The starting design is an 89-residue helical minibinder, and its target is a DUF3037 domain-containing protein from Nocardioides.

Target sequence: MTRLSYQYVVLRCVPRPDREEFLNVGVVLYCQSTEFLDVAWRCDRDRLSSFAPSLDVDQVCAALDFVEGVCAGDSRGGTAATKPMGQRFGFLRAPKSTVLQPGPVHGGITAEPARALEHLVERLVG

Starting binder sequence: SNAAAAAEREEILYQRAGLIIADRLRALAKAGGSFKLFKKNFDKVFEKAVKLEAKELEELARKGKYSQKQLNDAIKEVKKVFKEQVASQ

The binder's first helix lies across the target's strand from His106 to Thr110 and the helix from Arg115 to Arg123. Its third helix covers target residues Arg3 to Ser5, along with Gly108 and Ile109. All structures here are predicted, and each effect comes from comparing computed interface scores rather than from measurement. Mutations are always in the binder, and each variant is judged against the current lead, initially the starting design.

## Position 82

Q: Binder Phe82 rests against target Ser5, Gly108 and Ile109. What does F82M do?

A: It is predicted to be harmful. Met82 still reaches Gly108 and Ile109 but leaves Ser5, and binder Gln85 loses its hydrogen bond to that serine. A flexible chain probably covers this patch less well than a flat ring.

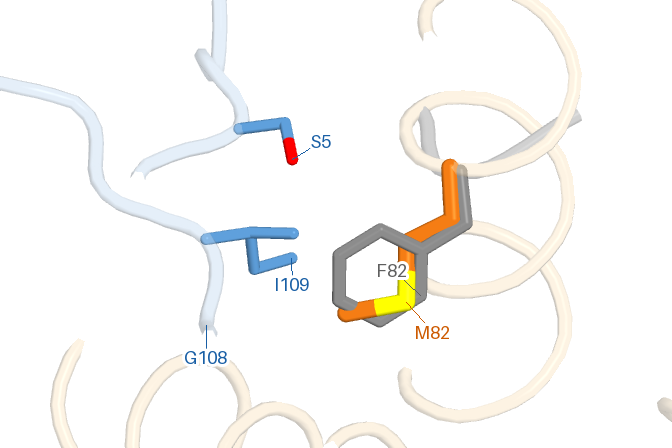
F82M beside target Ser5, Gly108 and Ile109, with the old side chain gray, the new one orange and target residues blue. In every panel, a dashed line is a polar contact in that particular model; some don't hold up in repeat predictions, and the text doesn't count them.

## Positions 11 and 15

Q: Binder Glu11 forms a salt bridge with target Arg3 and a hydrogen bond to the Ala111 backbone, while Gln15 hydrogen-bonds to target Thr110 and His119. How do E11K and Q15H fare together?

A: The variant is far inferior by the score, and the binder cannot be placed reliably. Lysine near Arg3 may turn attraction into repulsion, though either mutation could be responsible.

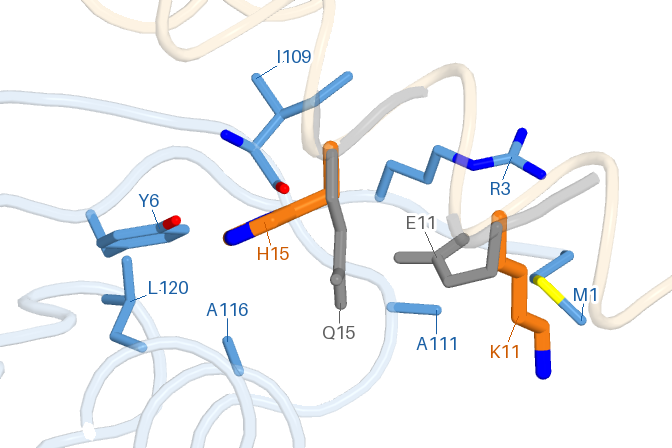
E11K and Q15H laid onto the earlier pose, near target Arg3, Ala111 and Ala116.

## Positions 26 and 82

Q: Binder Arg26 touches target Val105 and hydrogen-bonds to its backbone, and Phe82 covers the Ser5 patch. What follows from R26D with F82L?

A: The pair is predicted to be very harmful, leaving no dependable binding mode. Aspartate cannot donate arginine's hydrogen bond and leucine lacks the ring, but their effects cannot be separated.

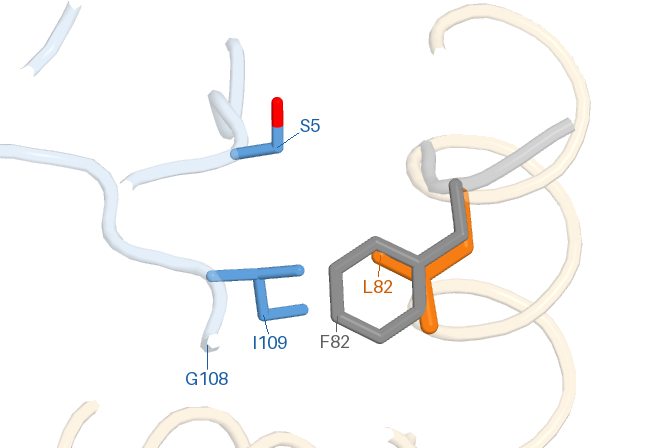
F82L with target Ser5, Gly108 and Ile109.

## Positions 78 and 82

Q: Binder Val78 and Phe82 both lean on target Ile109. What about V78L with F82N?

A: By the score this is much inferior, and its placement is uncertain. Leucine may crowd the site, or small, polar asparagine may leave Ile109 poorly covered.

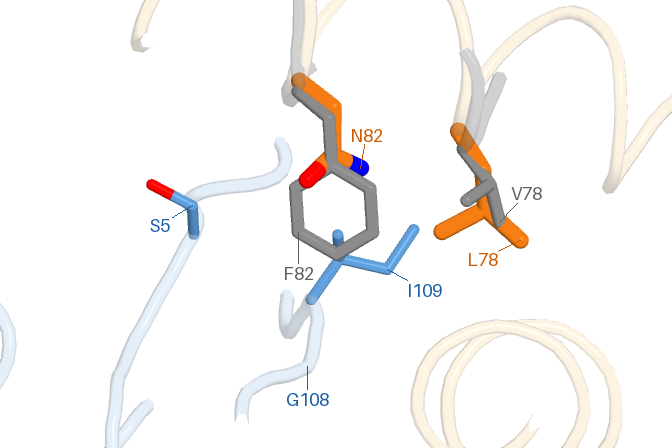
V78L and F82N laid onto the earlier pose, beside target Ser5, Gly108 and Ile109.

## Positions 14 and 82

Q: Binder Tyr14 lies against target Arg3, and Phe82 against Ser5, Gly108 and Ile109. How does Y14D combine with F82N?

A: The combination is predicted to be severely harmful, with no trustworthy complex. Two rings disappear at once, plausibly removing too much packing surface.

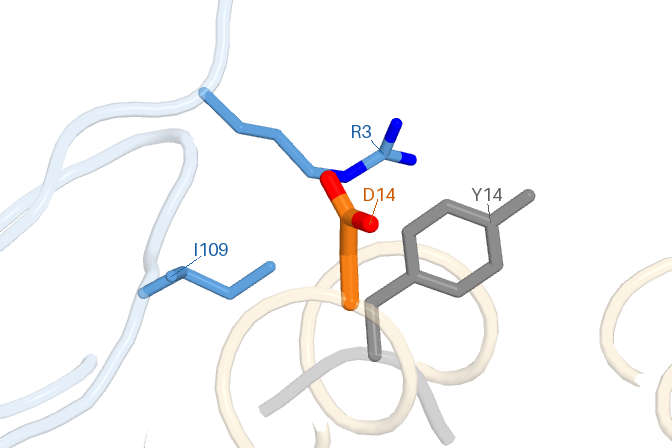
Y14D laid onto the earlier pose, with target Arg3 and Ile109.

## Positions 7 and 15

Q: Binder Ala7 has no lasting target contact, and Gln15 bonds to target Thr110 and His119. What happens with A7E and Q15E?

A: This variant is far superior by the score and becomes the current lead. Glu7 touches target Met1, while Glu15 keeps both hydrogen bonds and also packs against Thr110 and Ala116. Binder Glu11 gains contact with target Met1 and Arg115 but loses its Ala111 hydrogen bond. Extra negative charge may suit a surface bearing Arg3 and Arg115, although neither mutation is tested alone.

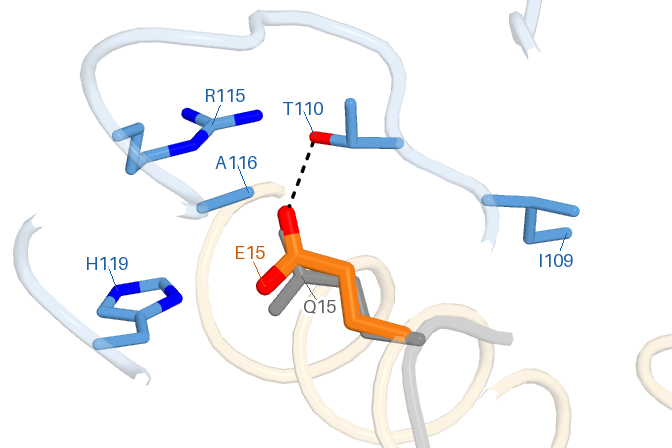
Q15E among target Thr110, Arg115, Ala116 and His119.

## Positions 23 and 77

Q: Binder Asp23 hydrogen-bonds to target His106, and Glu77 forms a salt bridge with target Arg3. What is the effect of D23Y and E77S?

A: The predicted harm is large, and no convincing arrangement emerges. Removing two acids probably costs useful polar pairings, in unknown shares.

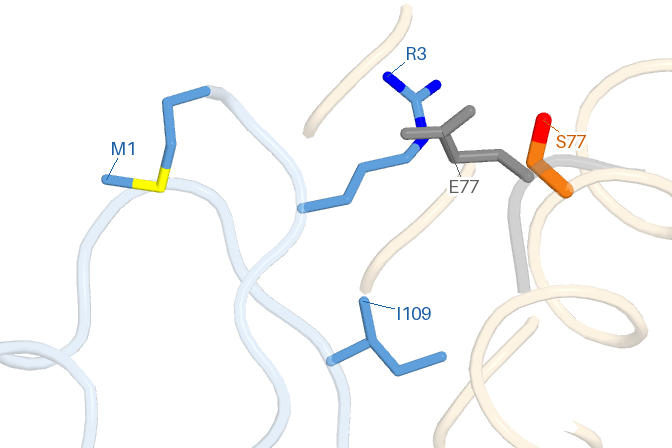
E77S near target Met1, Arg3 and Ile109.

## Position 19

Q: Binder Leu19 sits against target Tyr8 and Leu120. How does L19Q compare?

A: It is predicted to be helpful and joins A7E and Q15E in the current lead. Gln19 trades those contacts for hydrogen bonds to target Tyr6 and Arg123, suggesting that a slender polar side chain suits this partly hydrophobic site. Among other shifts, binder Glu8 regains a salt bridge with target Arg115, Ile12 meets His119, and Tyr14 meets Ile109.

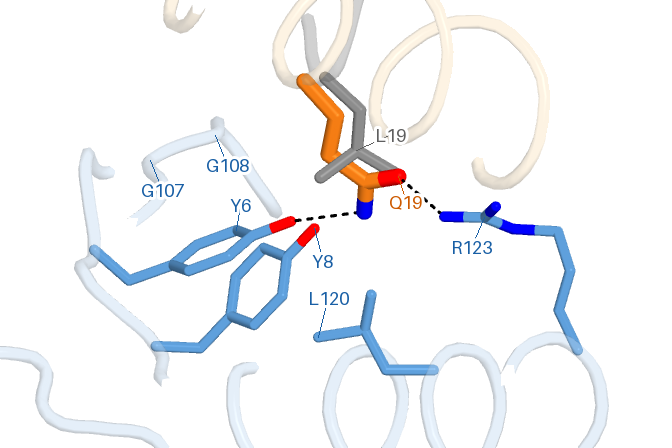
L19Q with target Tyr6, Tyr8, Leu120 and Arg123.

## Position 26

Q: Binder Arg26 holds the backbone of target Val105. What does R26S do by itself?

A: It is predicted to be harmless, with no gain either, so the lead stands. Ser26 makes no consistent target contact, and binder Glu8 loses its Arg115 salt bridge. The Val105 bond apparently contributes little.

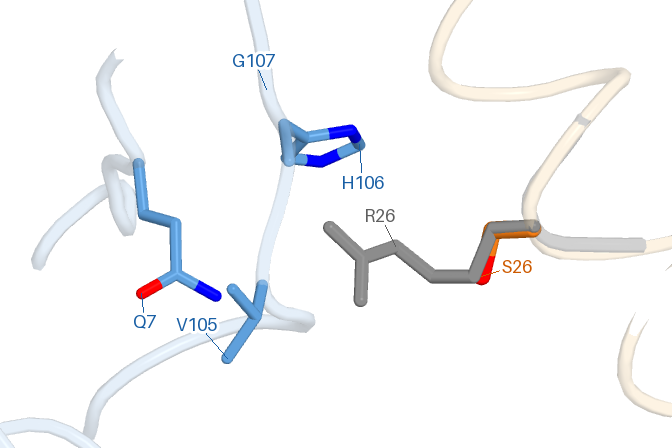
R26S near target Val105, His106 and Gly107.

## Positions 11 and 23

Q: Binder Glu11 pairs with target Arg3 and touches Ala111, while Asp23 bonds to target His106. What comes of E11I with D23N?

A: The result is inferior by the score. Asn23 preserves the His106 contacts, whereas Ile11 touches only target Arg115. Binder Tyr14 and Glu15 also lose packing against Ile109 and Thr110, respectively. The missing salt bridge is a likely cause, but both mutations remove a charge.

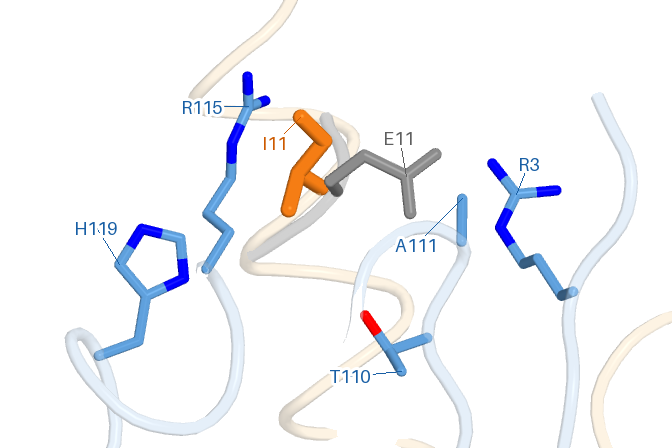
E11I near target Arg3, Ala111 and Arg115.

## Position 19 again

Q: Binder Gln19 hydrogen-bonds to target Tyr6 and Arg123. Where does Q19Y leave the design?

A: It ends up far inferior by the score. Tyr19 bonds to Arg123 and packs against it and Leu120, but the Tyr6 bond is gone. Binder Ile12 and Arg16 lose their packing on target His119 and Arg123, so the bulky ring may disturb how the helix sits.

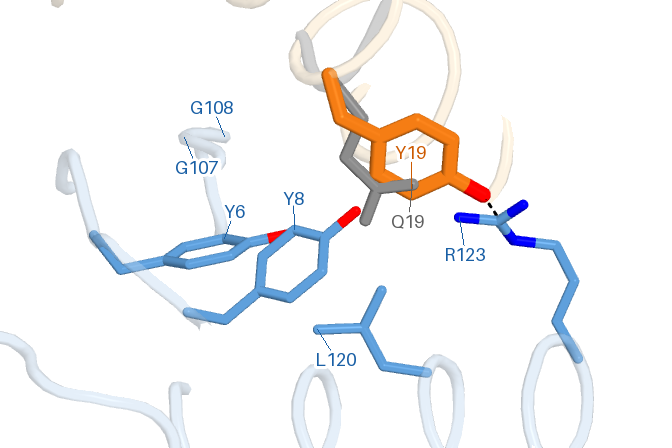
Q19Y among target Tyr6, Tyr8, Leu120 and Arg123.

## Positions 15 and 77

Q: Binder Glu15 bonds to target Thr110 and His119, and Glu77 pairs with target Arg3. What do E15H and E77N bring?

A: They are predicted to be strongly harmful, and the binder's position becomes uncertain. Both variants with His15, and both lacking Glu77, behave this way. That casts suspicion on each change, although each always comes with another mutation.

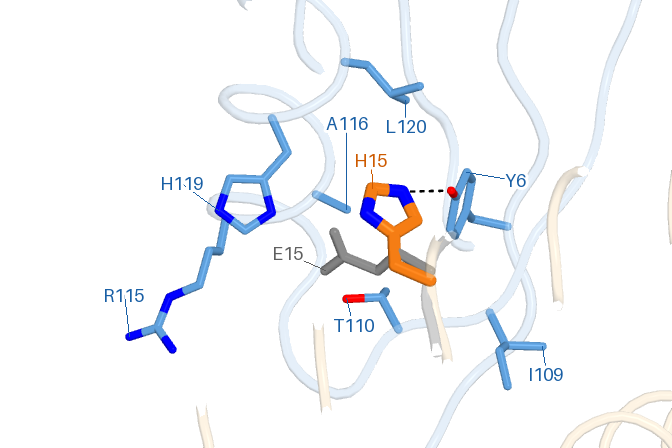
E15H near target Thr110, Ala116 and His119.

## Position 18

Q: Binder Gly18 only grazes target Gly107, Gly108 and Ile109. What is the result of G18S?

A: The score is about level, and the lead is retained. Ser18 packs against Gly108 and Ile109 and hydrogen-bonds to the Ile109 backbone. Losses at binder Glu8, Tyr14 and Arg26 may offset these gains.

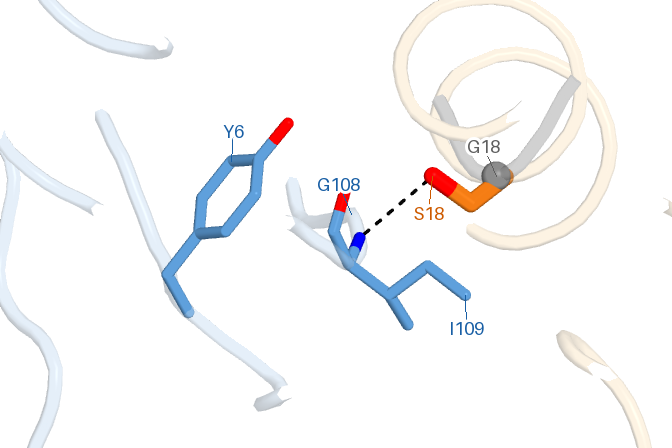
G18S beside target Tyr6, Gly108 and Ile109.

## Positions 19 and 26

Q: Binder Gln19 bonds to target Tyr6 and Arg123, and Arg26 to target Val105. How do Q19M and R26L fare?

A: Together they are predicted to be very harmful. Met19 returns to leucine's old partners, Tyr8 and Leu120, while Leu26 touches target His106. Binder Gln85 gains contacts, but Ile12, Tyr14 and Glu15 lose some. Since serine is tolerated at 26, losing Gln19's hydrogen bonds seems the likelier cause, though Leu26 may contribute.

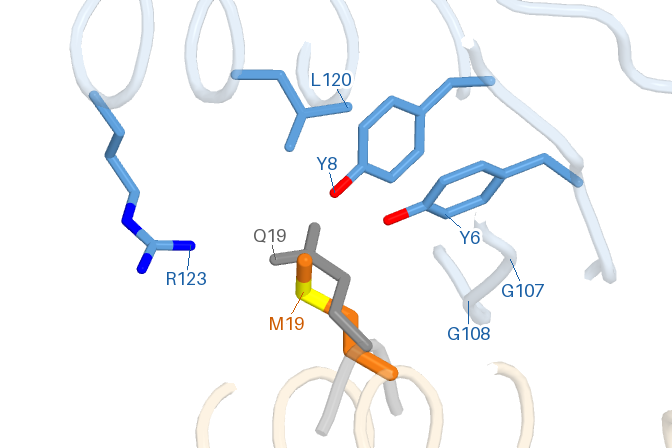
Q19M with target Tyr6, Tyr8, Leu120 and Arg123.

## Position 37

Q: Binder Leu37, in the second helix, has no stable contact with the target. What does L37D change?

A: It is predicted to be harmless and is not carried forward. Asp37 also stays clear of the target, which probably explains the unchanged result.

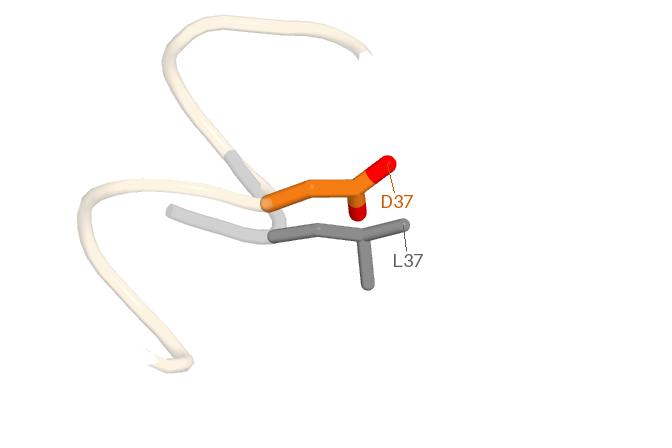
L37D, with no target residue close enough to draw.

## Position 82 again

Q: Binder Phe82 still covers target Ser5, Gly108 and Ile109. What about F82Y?

A: Neither superior nor inferior by the score, it leaves the lead in place. Tyr82 keeps the Ser5 and Ile109 packing and hydrogen-bonds to the Gly108 backbone, while binder Glu8, Tyr14 and Arg26 each lose a contact. Set beside F82M, this suggests that the ring is what counts.

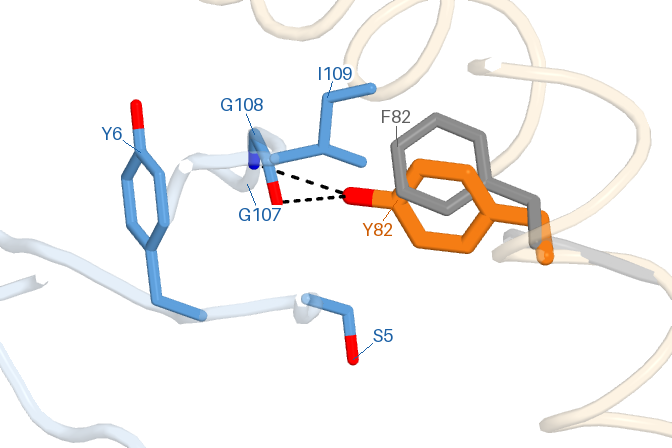
F82Y against target Ser5, Gly108 and Ile109.

## Position 14

Q: Binder Tyr14 now touches target Arg3 and Ile109. What does Y14F do?

A: The mutation is predicted to be harmless but offers no advantage, so Tyr14 stays. Phe14 keeps both contacts, though binder Glu8 loses its salt bridge. The hydroxyl appears dispensable.

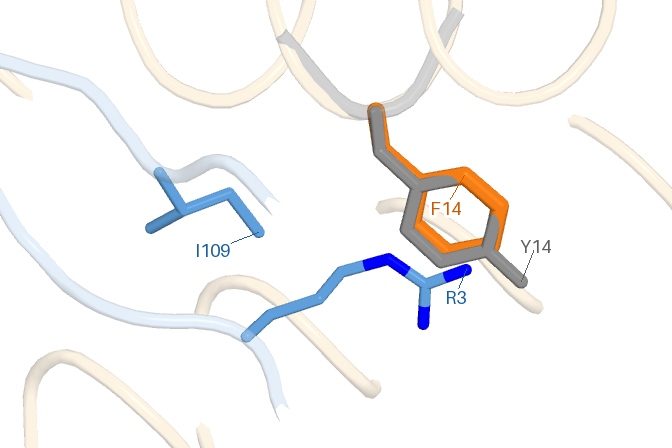
Y14F with target Arg3 and Ile109.

## What the target wants

The best design carries A7E, Q15E and L19Q. It is far superior to the start by the score, and its interface is predicted with confidence.

Final binder sequence: SNAAAAEEREEILYERAGQIIADRLRALAKAGGSFKLFKKNFDKVFEKAVKLEAKELEELARKGKYSQKQLNDAIKEVKKVFKEQVASQ

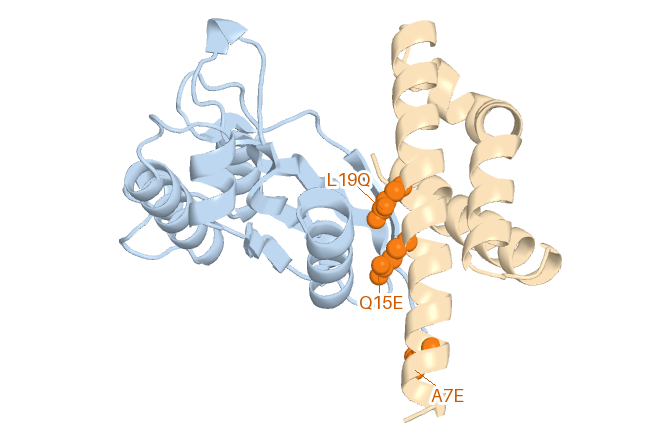
The final complex, with the target pale blue, the binder pale orange and side chains that differ from the start as orange spheres.

The predictions favor an acidic binder face, with Glu11 and Glu77 beside target Arg3 and Glu15 bonding to target Thr110 and His119. Glu7 arrives together with Glu15 but has no steady contact in the final complex. Binder position 19 is best served by glutamine, which reaches both target Tyr6 and Arg123. Position 82 prefers an aromatic ring over target Ser5, Gly108 and Ile109, and either phenylalanine or tyrosine serves at 14. Binder Val78 and Val81 complete the packing around Ile109, while positions 18 and 26 accept serine and 37 accepts aspartate.

The predictions argue against bulky or purely hydrophobic residues at 19 and methionine at 82. On the weaker evidence of paired mutations, they also discourage histidine at 15, small polar replacements for the rings at 14 and 82, and removal of the acids facing target Arg3.